The target is an acyl-CoA thioesterase from Actinomycetota.

Target sequence: MADRYRHSLRIRYGECDMQGIVFNANYLAYVDDAVDTWVRECLGHFEDYGFDFMLKKATFEWQGPATFGDTLDLDLAVDRWGSSSFDVGIEGTAAGRPLFTATIVYVSVVLKKNTPTPVPASVREALSH

Starting nanobody, numbered sequentially along the chain: QVQLVESGGGLVQTGDSLRLSCAASGRSISDAAMGWFRQAPGKERELVAAISPDGGSTYYADFAKGRFTISRDNAKNMLYLRMSSLKPEDTAVYYCAAIYYDESLEPPRVEVYWGQGTQVTVSS

Backbone model:
Amino acid sequence: MADRYRHSLRIRYGECDMQGIVFNANYLAYVDDAVDTWVRECLGHFEDYGFDFMLKKATFEWQGPATFGDTLDLDLAVDRWGSSSFDVGIEGTAAGRPLFTATIVYVSVVLKKNTPTPVPASVREALSH
Amino acid sequence: QVQLVESGGGLVQTGDSLRLSCAASGRSISDAAMGWFRQAPGKERELVAAISPDGGSTYYADFAKGRFTISRDNAKNMLYLRMSSLKPEDTAVYYCAAIYYDESLEPPRVEVYWGQGTQVTVSS
Repeated sequence: MADRYRHSLRIRYGECDMQGIVFNANYLAYVDDAVDTWVRECLGHFEDYGFDFMLKKATFEWQGPATFGDTLDLDLAVDRWGSSSFDVGIEGTAAGRPLFTATIVYVSVVLKKNTPTPVPASVREALSH
Repeated sequence: QVQLVESGGGLVQTGDSLRLSCAASGRSISDAAMGWFRQAPGKERELVAAISPDGGSTYYADFAKGRFTISRDNAKNMLYLRMSSLKPEDTAVYYCAAIYYDESLEPPRVEVYWGQGTQVTVSS
């Protein structure tokens, strides 16, 4: 079927909630939680493996308005693998209509040290399907 | 590209004050909205405070109102958070974020950059 992991949630923050800062921060939280949920479904408690993900950068390209109470469908996949980083691509739709696309850059780090470390092969394998 | 480095965290006691700093490099923050976020273990990252590019508008989460003050110094490329009357529930990693808007693009683009965070621990 689709190449992407589907995560769905109810929109709690509409456009009128925003001075831009709060609006984008809340949607970043939605996307980051979706990625965390996806990774935990694939790997369980990934901190037991001695690594963590640091969110480095997020880019959103908005394509339509967000409405409180709509169902937001997020389709996630890793679009790029680096040595110690990976990019998660997200397509956000509400009732089938495009709302945004996003790219989040994560850095794989050693747990608690937060120094960059190569993405474990098991993580790459688990998130590639 | 902008790099953000937080500092000023540490171990303190209930009722103490701390001042967090965020040094930006590689790009000016003068046209960026800036924010402080925090993340406690097992919780989602949450917005603490935000400030407009010119410093004219601020936002505070309910838990921060009256206790925390966000400020910026664009000439020094710095963001600050003064935290007073600290409580154990304020224990978290605190992150600096820079938010750049480009509404001239189609579609409109927003870029958010994050620091690595600074630990704040408040003992009872």

All structures here are computed rather than measured, as is every verdict on whether a mutation helps, harms or leaves binding alone.

The first mutant carries p.Val110Ile in the nanobody's CDR3 and is predicted to bind worse than the starting design, which serves as the baseline. Val110 rests against Asn24 in a target helix, while its backbone hydrogen-bonds to that of Phe60 in a target strand. Isoleucine keeps the branched shape and adds one carbon, which may be awkward to fit between helix and strand in this setting. The mutant yields no reliable pose, so that explanation is tentative, and Val110 stays.

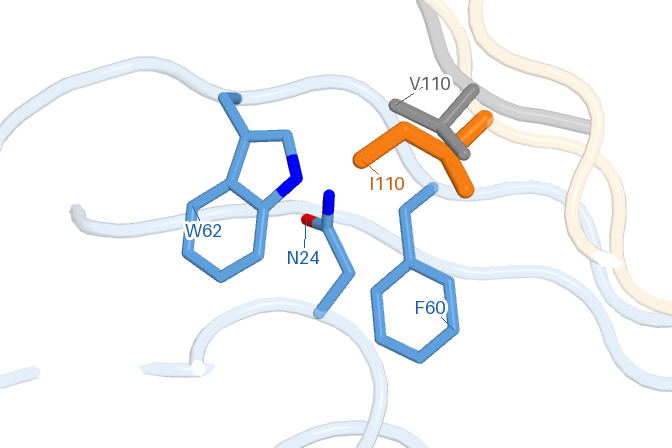
The site of p.Val110Ile with target Asn24, Phe60 and Trp62, showing the old side chain in gray, the new one in orange and target residues in blue. In every panel, a dashed line is a polar contact in that particular model; the text follows the consensus of the predictions, so the two can differ.

With p.Tyr113Phe, also in CDR3, predicted binding is essentially unchanged. Tyr113 both lies against the target's Lys57 and hydrogen-bonds to it. Phenylalanine lacks the hydroxyl and gives up that bond, but its ring still contacts the lysine. The hydrogen bond therefore seems to contribute little, as is common where water can satisfy the same groups. The baseline keeps its tyrosine.

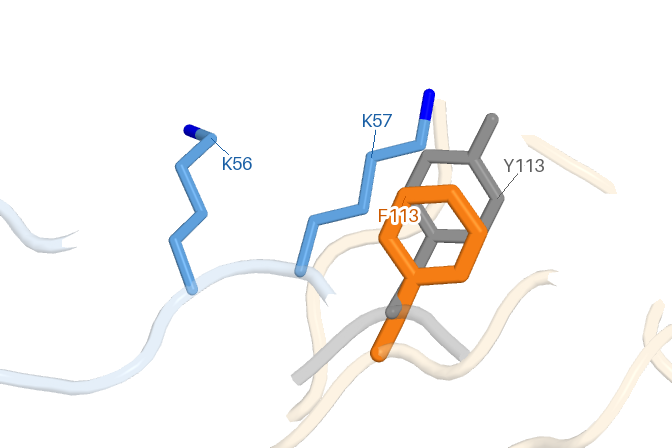
The mutation p.Tyr113Phe beside target Lys56 and Lys57.

Combining p.Ile51Met in CDR2 with p.Pro108Thr in CDR3 leaves predicted binding about where it was. Methionine, like the isoleucine before it, only grazes the target's Ile21. Threonine preserves the backbone hydrogen bond that Pro108 makes with target Trp62, an interaction that does not require the proline ring. Elsewhere, binder Glu111 loses its contact with Thr59 and binder Tyr113 its hydrogen bond to Lys57, at no evident net cost. Neither mutation is kept.

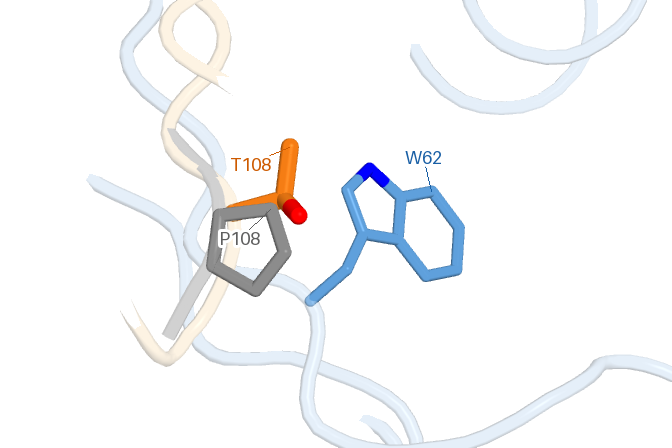
The p.Pro108Thr mutation next to target Trp62.

The mutant p.Val110Leu is predicted to bind about as well as the baseline. Leucine retains the contact with target Asn24 and the backbone bond to Phe60, and it now packs against Phe60 as well. It has the same mass as isoleucine but branches farther from the backbone, so the difference between them suggests that shape matters here more than volume. The added contact brings no clear gain, and valine remains.

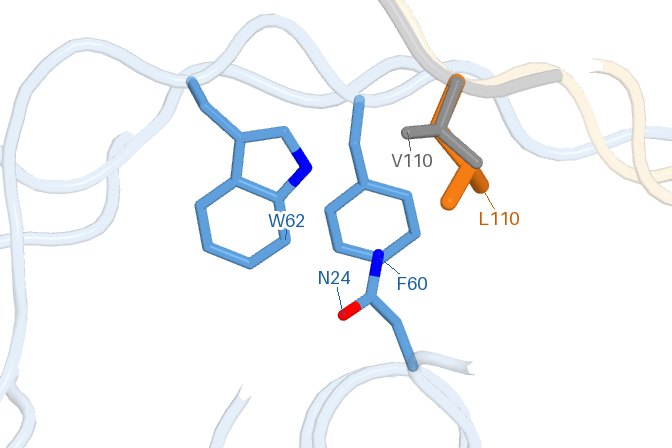
Position 110 in p.Val110Leu, with target Asn24, Phe60 and Trp62.

Two CDR2 mutations together, p.Ala50Leu and p.Ser52Asp, are predicted to diminish binding sharply. In the baseline, the small Ala50 sits against the target's Ile21, and Ser52 just brushes the same residue. Leucine could crowd this spot, and aspartate would put a charge beside a hydrophobic side chain. The model cannot place this mutant with confidence, and either mutation or both could be responsible. Both are dropped.

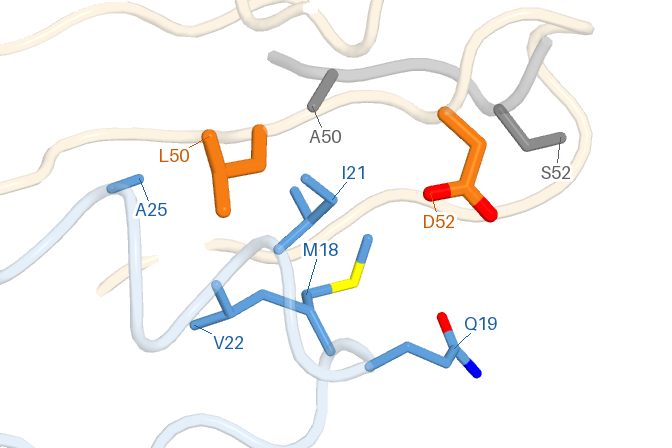
The pair p.Ala50Leu and p.Ser52Asp near target Met18, Gln19, Ile21, Val22 and Ala25.

Predicted binding is weaker with p.Arg109Tyr in CDR3. Arg109 lies along the target's Thr59 and Glu61 and forms a salt bridge with the glutamate. Tyrosine offers a surface for packing but no positive charge, so loss of the ion pair is the likely cause, although the mutant's pose is too uncertain to confirm it. The arginine is retained.

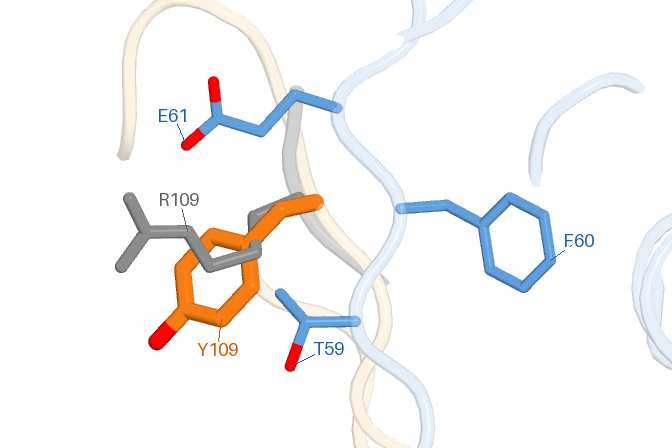
The mutation p.Arg109Tyr alongside target Thr59, Phe60 and Glu61.

The CDR3 mutation p.Val112Phe is predicted to boost binding. Val112 packs against target Leu28 and makes a backbone hydrogen bond with Ala58. Phenylalanine keeps both interactions and extends its packing to Asn24 and Ala25 on the helix and to Ala58 and Phe60 on the strand. The ring appears to fill a largely nonpolar space between these elements that valine is too short to occupy. This mutant becomes the baseline.

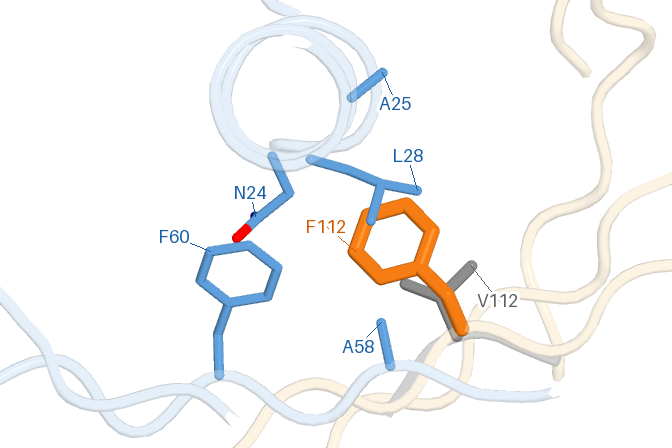
The mutation p.Val112Phe among target Asn24, Ala25, Leu28, Ala58 and Phe60.

Adding p.Tyr113Ile makes predicted binding stronger again. Isoleucine stays against the target's Lys57 and, like phenylalanine earlier, does without the hydrogen bond. The new interactions arise in the nanobody's framework: Arg45 now contacts target Leu55 and hydrogen-bonds to its backbone, and Trp114 gains a further hydrogen bond to Lys56 involving the backbone. Meanwhile, binder Tyr101 loses a hydrogen bond to the backbone of Gln19, and Phe112 no longer packs on Leu28.

Since merely removing the hydroxyl was neutral, the benefit may come from isoleucine's smaller, beta-branched side chain. Such residues favor an extended backbone and could help this end of CDR3 settle along the target strand. The baseline now holds Phe112 and Ile113.

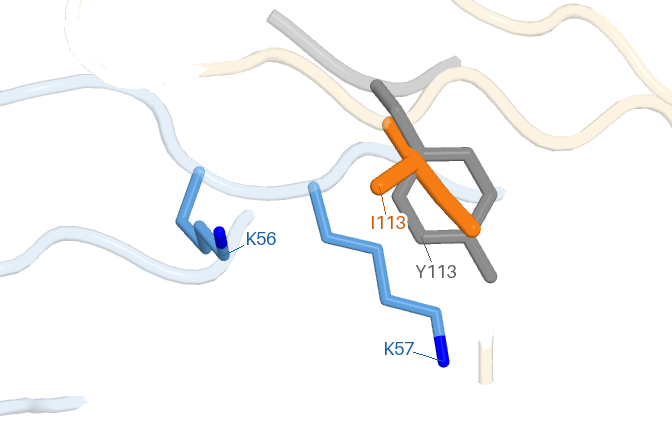
Position 113 in p.Tyr113Ile, with target Lys56 and Lys57.

A mutant with p.Ala50Asp in CDR2 and p.Ile113Trp in CDR3 is predicted to bind far worse. No trustworthy pose emerges, so only the old contacts offer clues. Aspartate would press a carboxylate against the target's Ile21, where alanine provides a nonpolar contact, and tryptophan would replace the compact isoleucine at target Lys57 with a bulky ring system. The two effects cannot be separated, and the baseline stands.

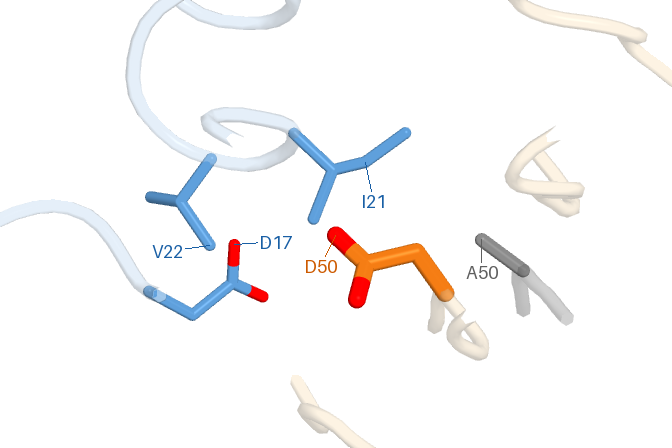
The p.Ala50Asp mutation with target Asp17, Ile21 and Val22.

On its own, p.Ser52Glu in CDR2 leaves predicted binding much weaker. Ser52 has only a glancing contact with target Met18 in this baseline, and glutamate has an equally faint one with Gln19. Farther away, binder Trp114 loses its recently gained hydrogen bond to Lys56. These small changes do not account for so large a drop. A longer, negatively charged side chain may be unwelcome at this edge, which would also fit the earlier mutant containing Asp52. Serine stays.

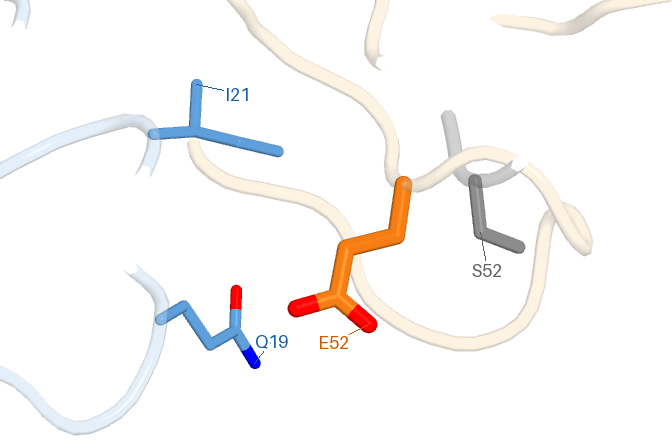
The mutation p.Ser52Glu near target Gln19 and Ile21.

Another CDR2 mutation, p.Tyr59Thr, is predicted to diminish binding severely. Tyr59 packs against the target's Val22, whereas the shorter threonine hardly reaches Val22 or Gln19. The additional hydrogen bond from binder Trp114 to Lys56 disappears here too. The aromatic ring probably covers the hydrophobic valine in a way that a small polar residue cannot, and the mutation is not adopted.

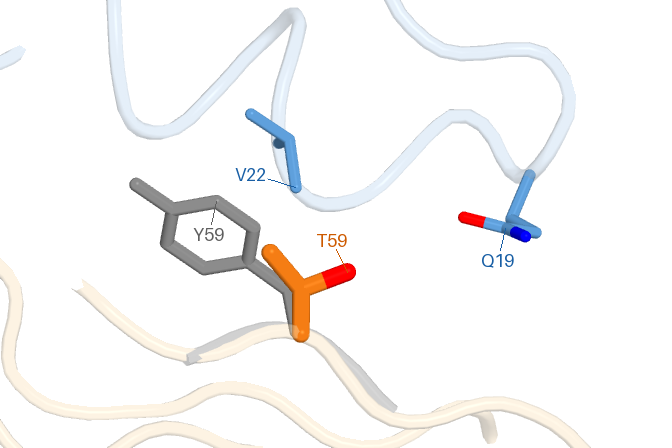
The mutation p.Tyr59Thr with target Gln19 and Val22, the old binder laid onto the new pose.

The mutant p.Ile51Ser is predicted to bind worse than the baseline. Ile51 in CDR2 only skims target Met18, and serine has no consistent contact with the target, so direct interactions explain little. This position usually points into a nanobody's core. A loss of internal support for CDR2 is thus plausible, and it would agree with the apparent tolerance of hydrophobic methionine earlier. Ile51 is left in place.

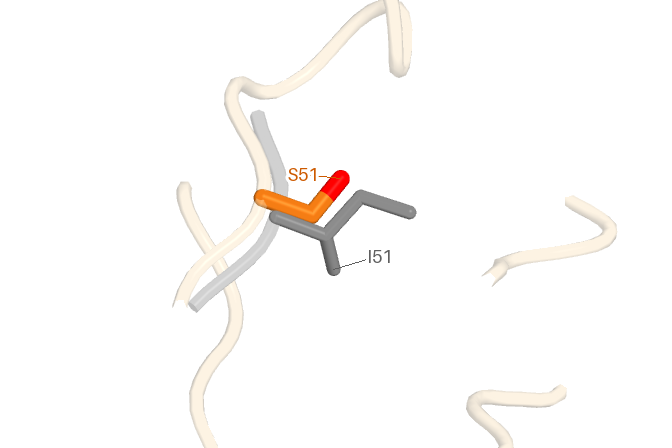
The site of p.Ile51Ser, with no target residue close enough to be drawn.

Back in CDR3, predicted binding is far weaker with p.Val110His. The valine contacts target Asn24 and pairs its backbone with Phe60, but the histidine mutant has no dependable pose to compare. A rigid, polar ring may fit poorly where the aliphatic valine and leucine are accommodated, and disturbing this residue could also disrupt the backbone pairing. The baseline is unchanged.

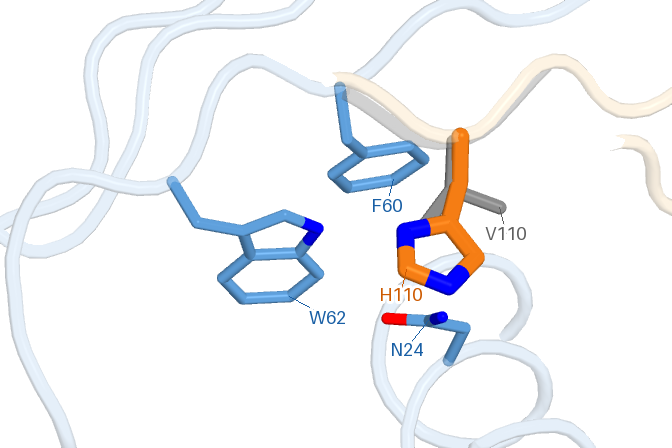
The mutation p.Val110His with target Asn24, Phe60 and Trp62.

With p.Tyr59Val in CDR2, the nanobody is predicted to bind much worse. Valine still packs against the target's Val22, so the contacts alone do not explain the loss. Taken with the threonine mutant, however, the result suggests that being nonpolar is not enough. The position seems to need the reach or broad face of tyrosine, which is kept.

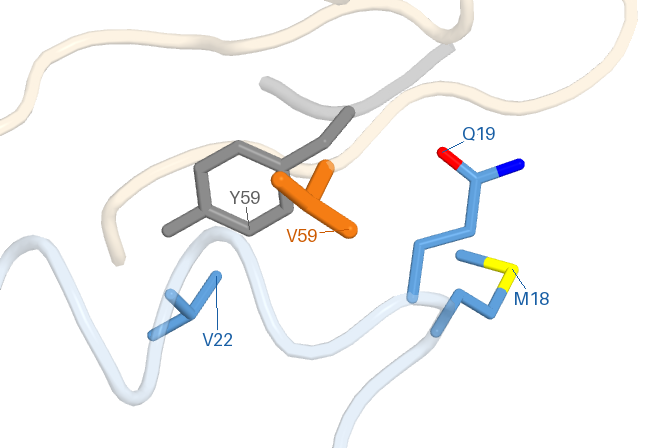
Position 59 in p.Tyr59Val, with target Met18, Gln19 and Val22.

The CDR3 pair p.Pro108Gly and p.Val110Ile is predicted to boost binding. Glycine maintains the backbone hydrogen bond to target Trp62. Isoleucine keeps valine's contact with Asn24 and its backbone bond to Phe60, and adds packing against Phe60. At the same time, binder Phe112 loses its own contact with Phe60, and Ala50 no longer packs on Ile21.

The same p.Val110Ile was unfavorable alone in the starting design. Glycine's flexibility may let the loop accommodate isoleucine, but Phe112 and Ile113 have also arrived since then, and p.Pro108Gly is never tested alone. Neither mutation can take the credit by itself, and both are carried forward.

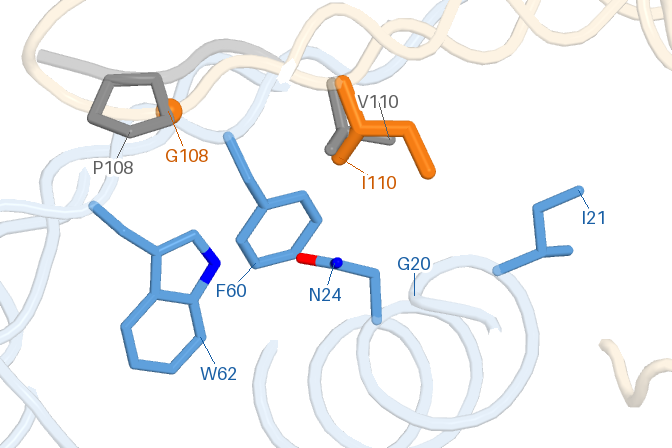
The pair p.Pro108Gly and p.Val110Ile with target Gly20, Ile21, Asn24, Phe60 and Trp62.

This last mutant is the best design overall, combining p.Pro108Gly, p.Val110Ile, p.Val112Phe and p.Tyr113Ile. Its predicted binding is far stronger than that of the starting nanobody, and its interface is modelled with confidence.

Final sequence: QVQLVESGGGLVQTGDSLRLSCAASGRSISDAAMGWFRQAPGKERELVAAISPDGGSTYYADFAKGRFTISRDNAKNMLYLRMSSLKPEDTAVYYCAAIYYDESLEPGRIEFIWGQGTQVTVSS

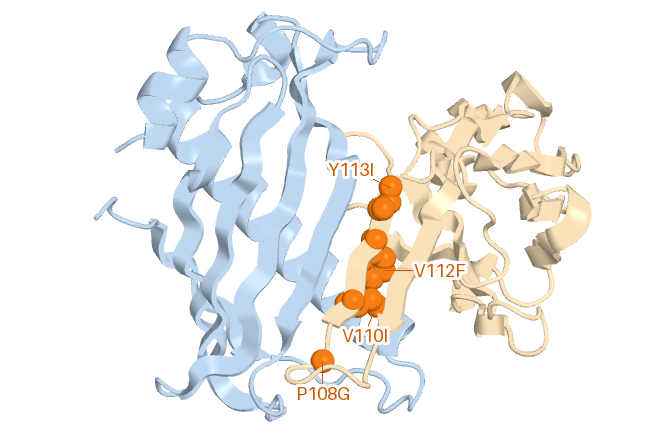
The whole final complex, with the target in pale blue, the binder in pale orange and the side chains that differ from the start as orange spheres.

Against this target, the predictions favor a binder that lays an extended segment along the target strand, with the backbones of binder residues 108, 110, 112 and 114 bonded to Trp62, Phe60, Ala58 and Lys56, respectively. The side chains facing the target helix do best when hydrophobic: an aliphatic residue at 110, phenylalanine at 112, and the framework's Trp114 against Leu28 and Leu55. Isoleucine at 110 is favored only in the final combination, which includes Gly108. On the segment's other face, Arg109 complements target Glu61, Glu111 pairs with Lys57 (though it is never varied), and isoleucine is preferred to tyrosine at 113.

Around the target's Ile21, Val22 and Ala25, the modelled interface relies on nonpolar cover from binder Phe37, Leu47, Tyr59 and Ile99. The predictions favor keeping the large aromatic at 59, a hydrophobic residue at 51 and serine at 52. They argue against short side chains at 59, glutamate at 52, histidine at 110 and trading the charge at 109 for tyrosine. Alanine is also the safer choice at 50, although its larger and charged replacements are tested only alongside other mutations.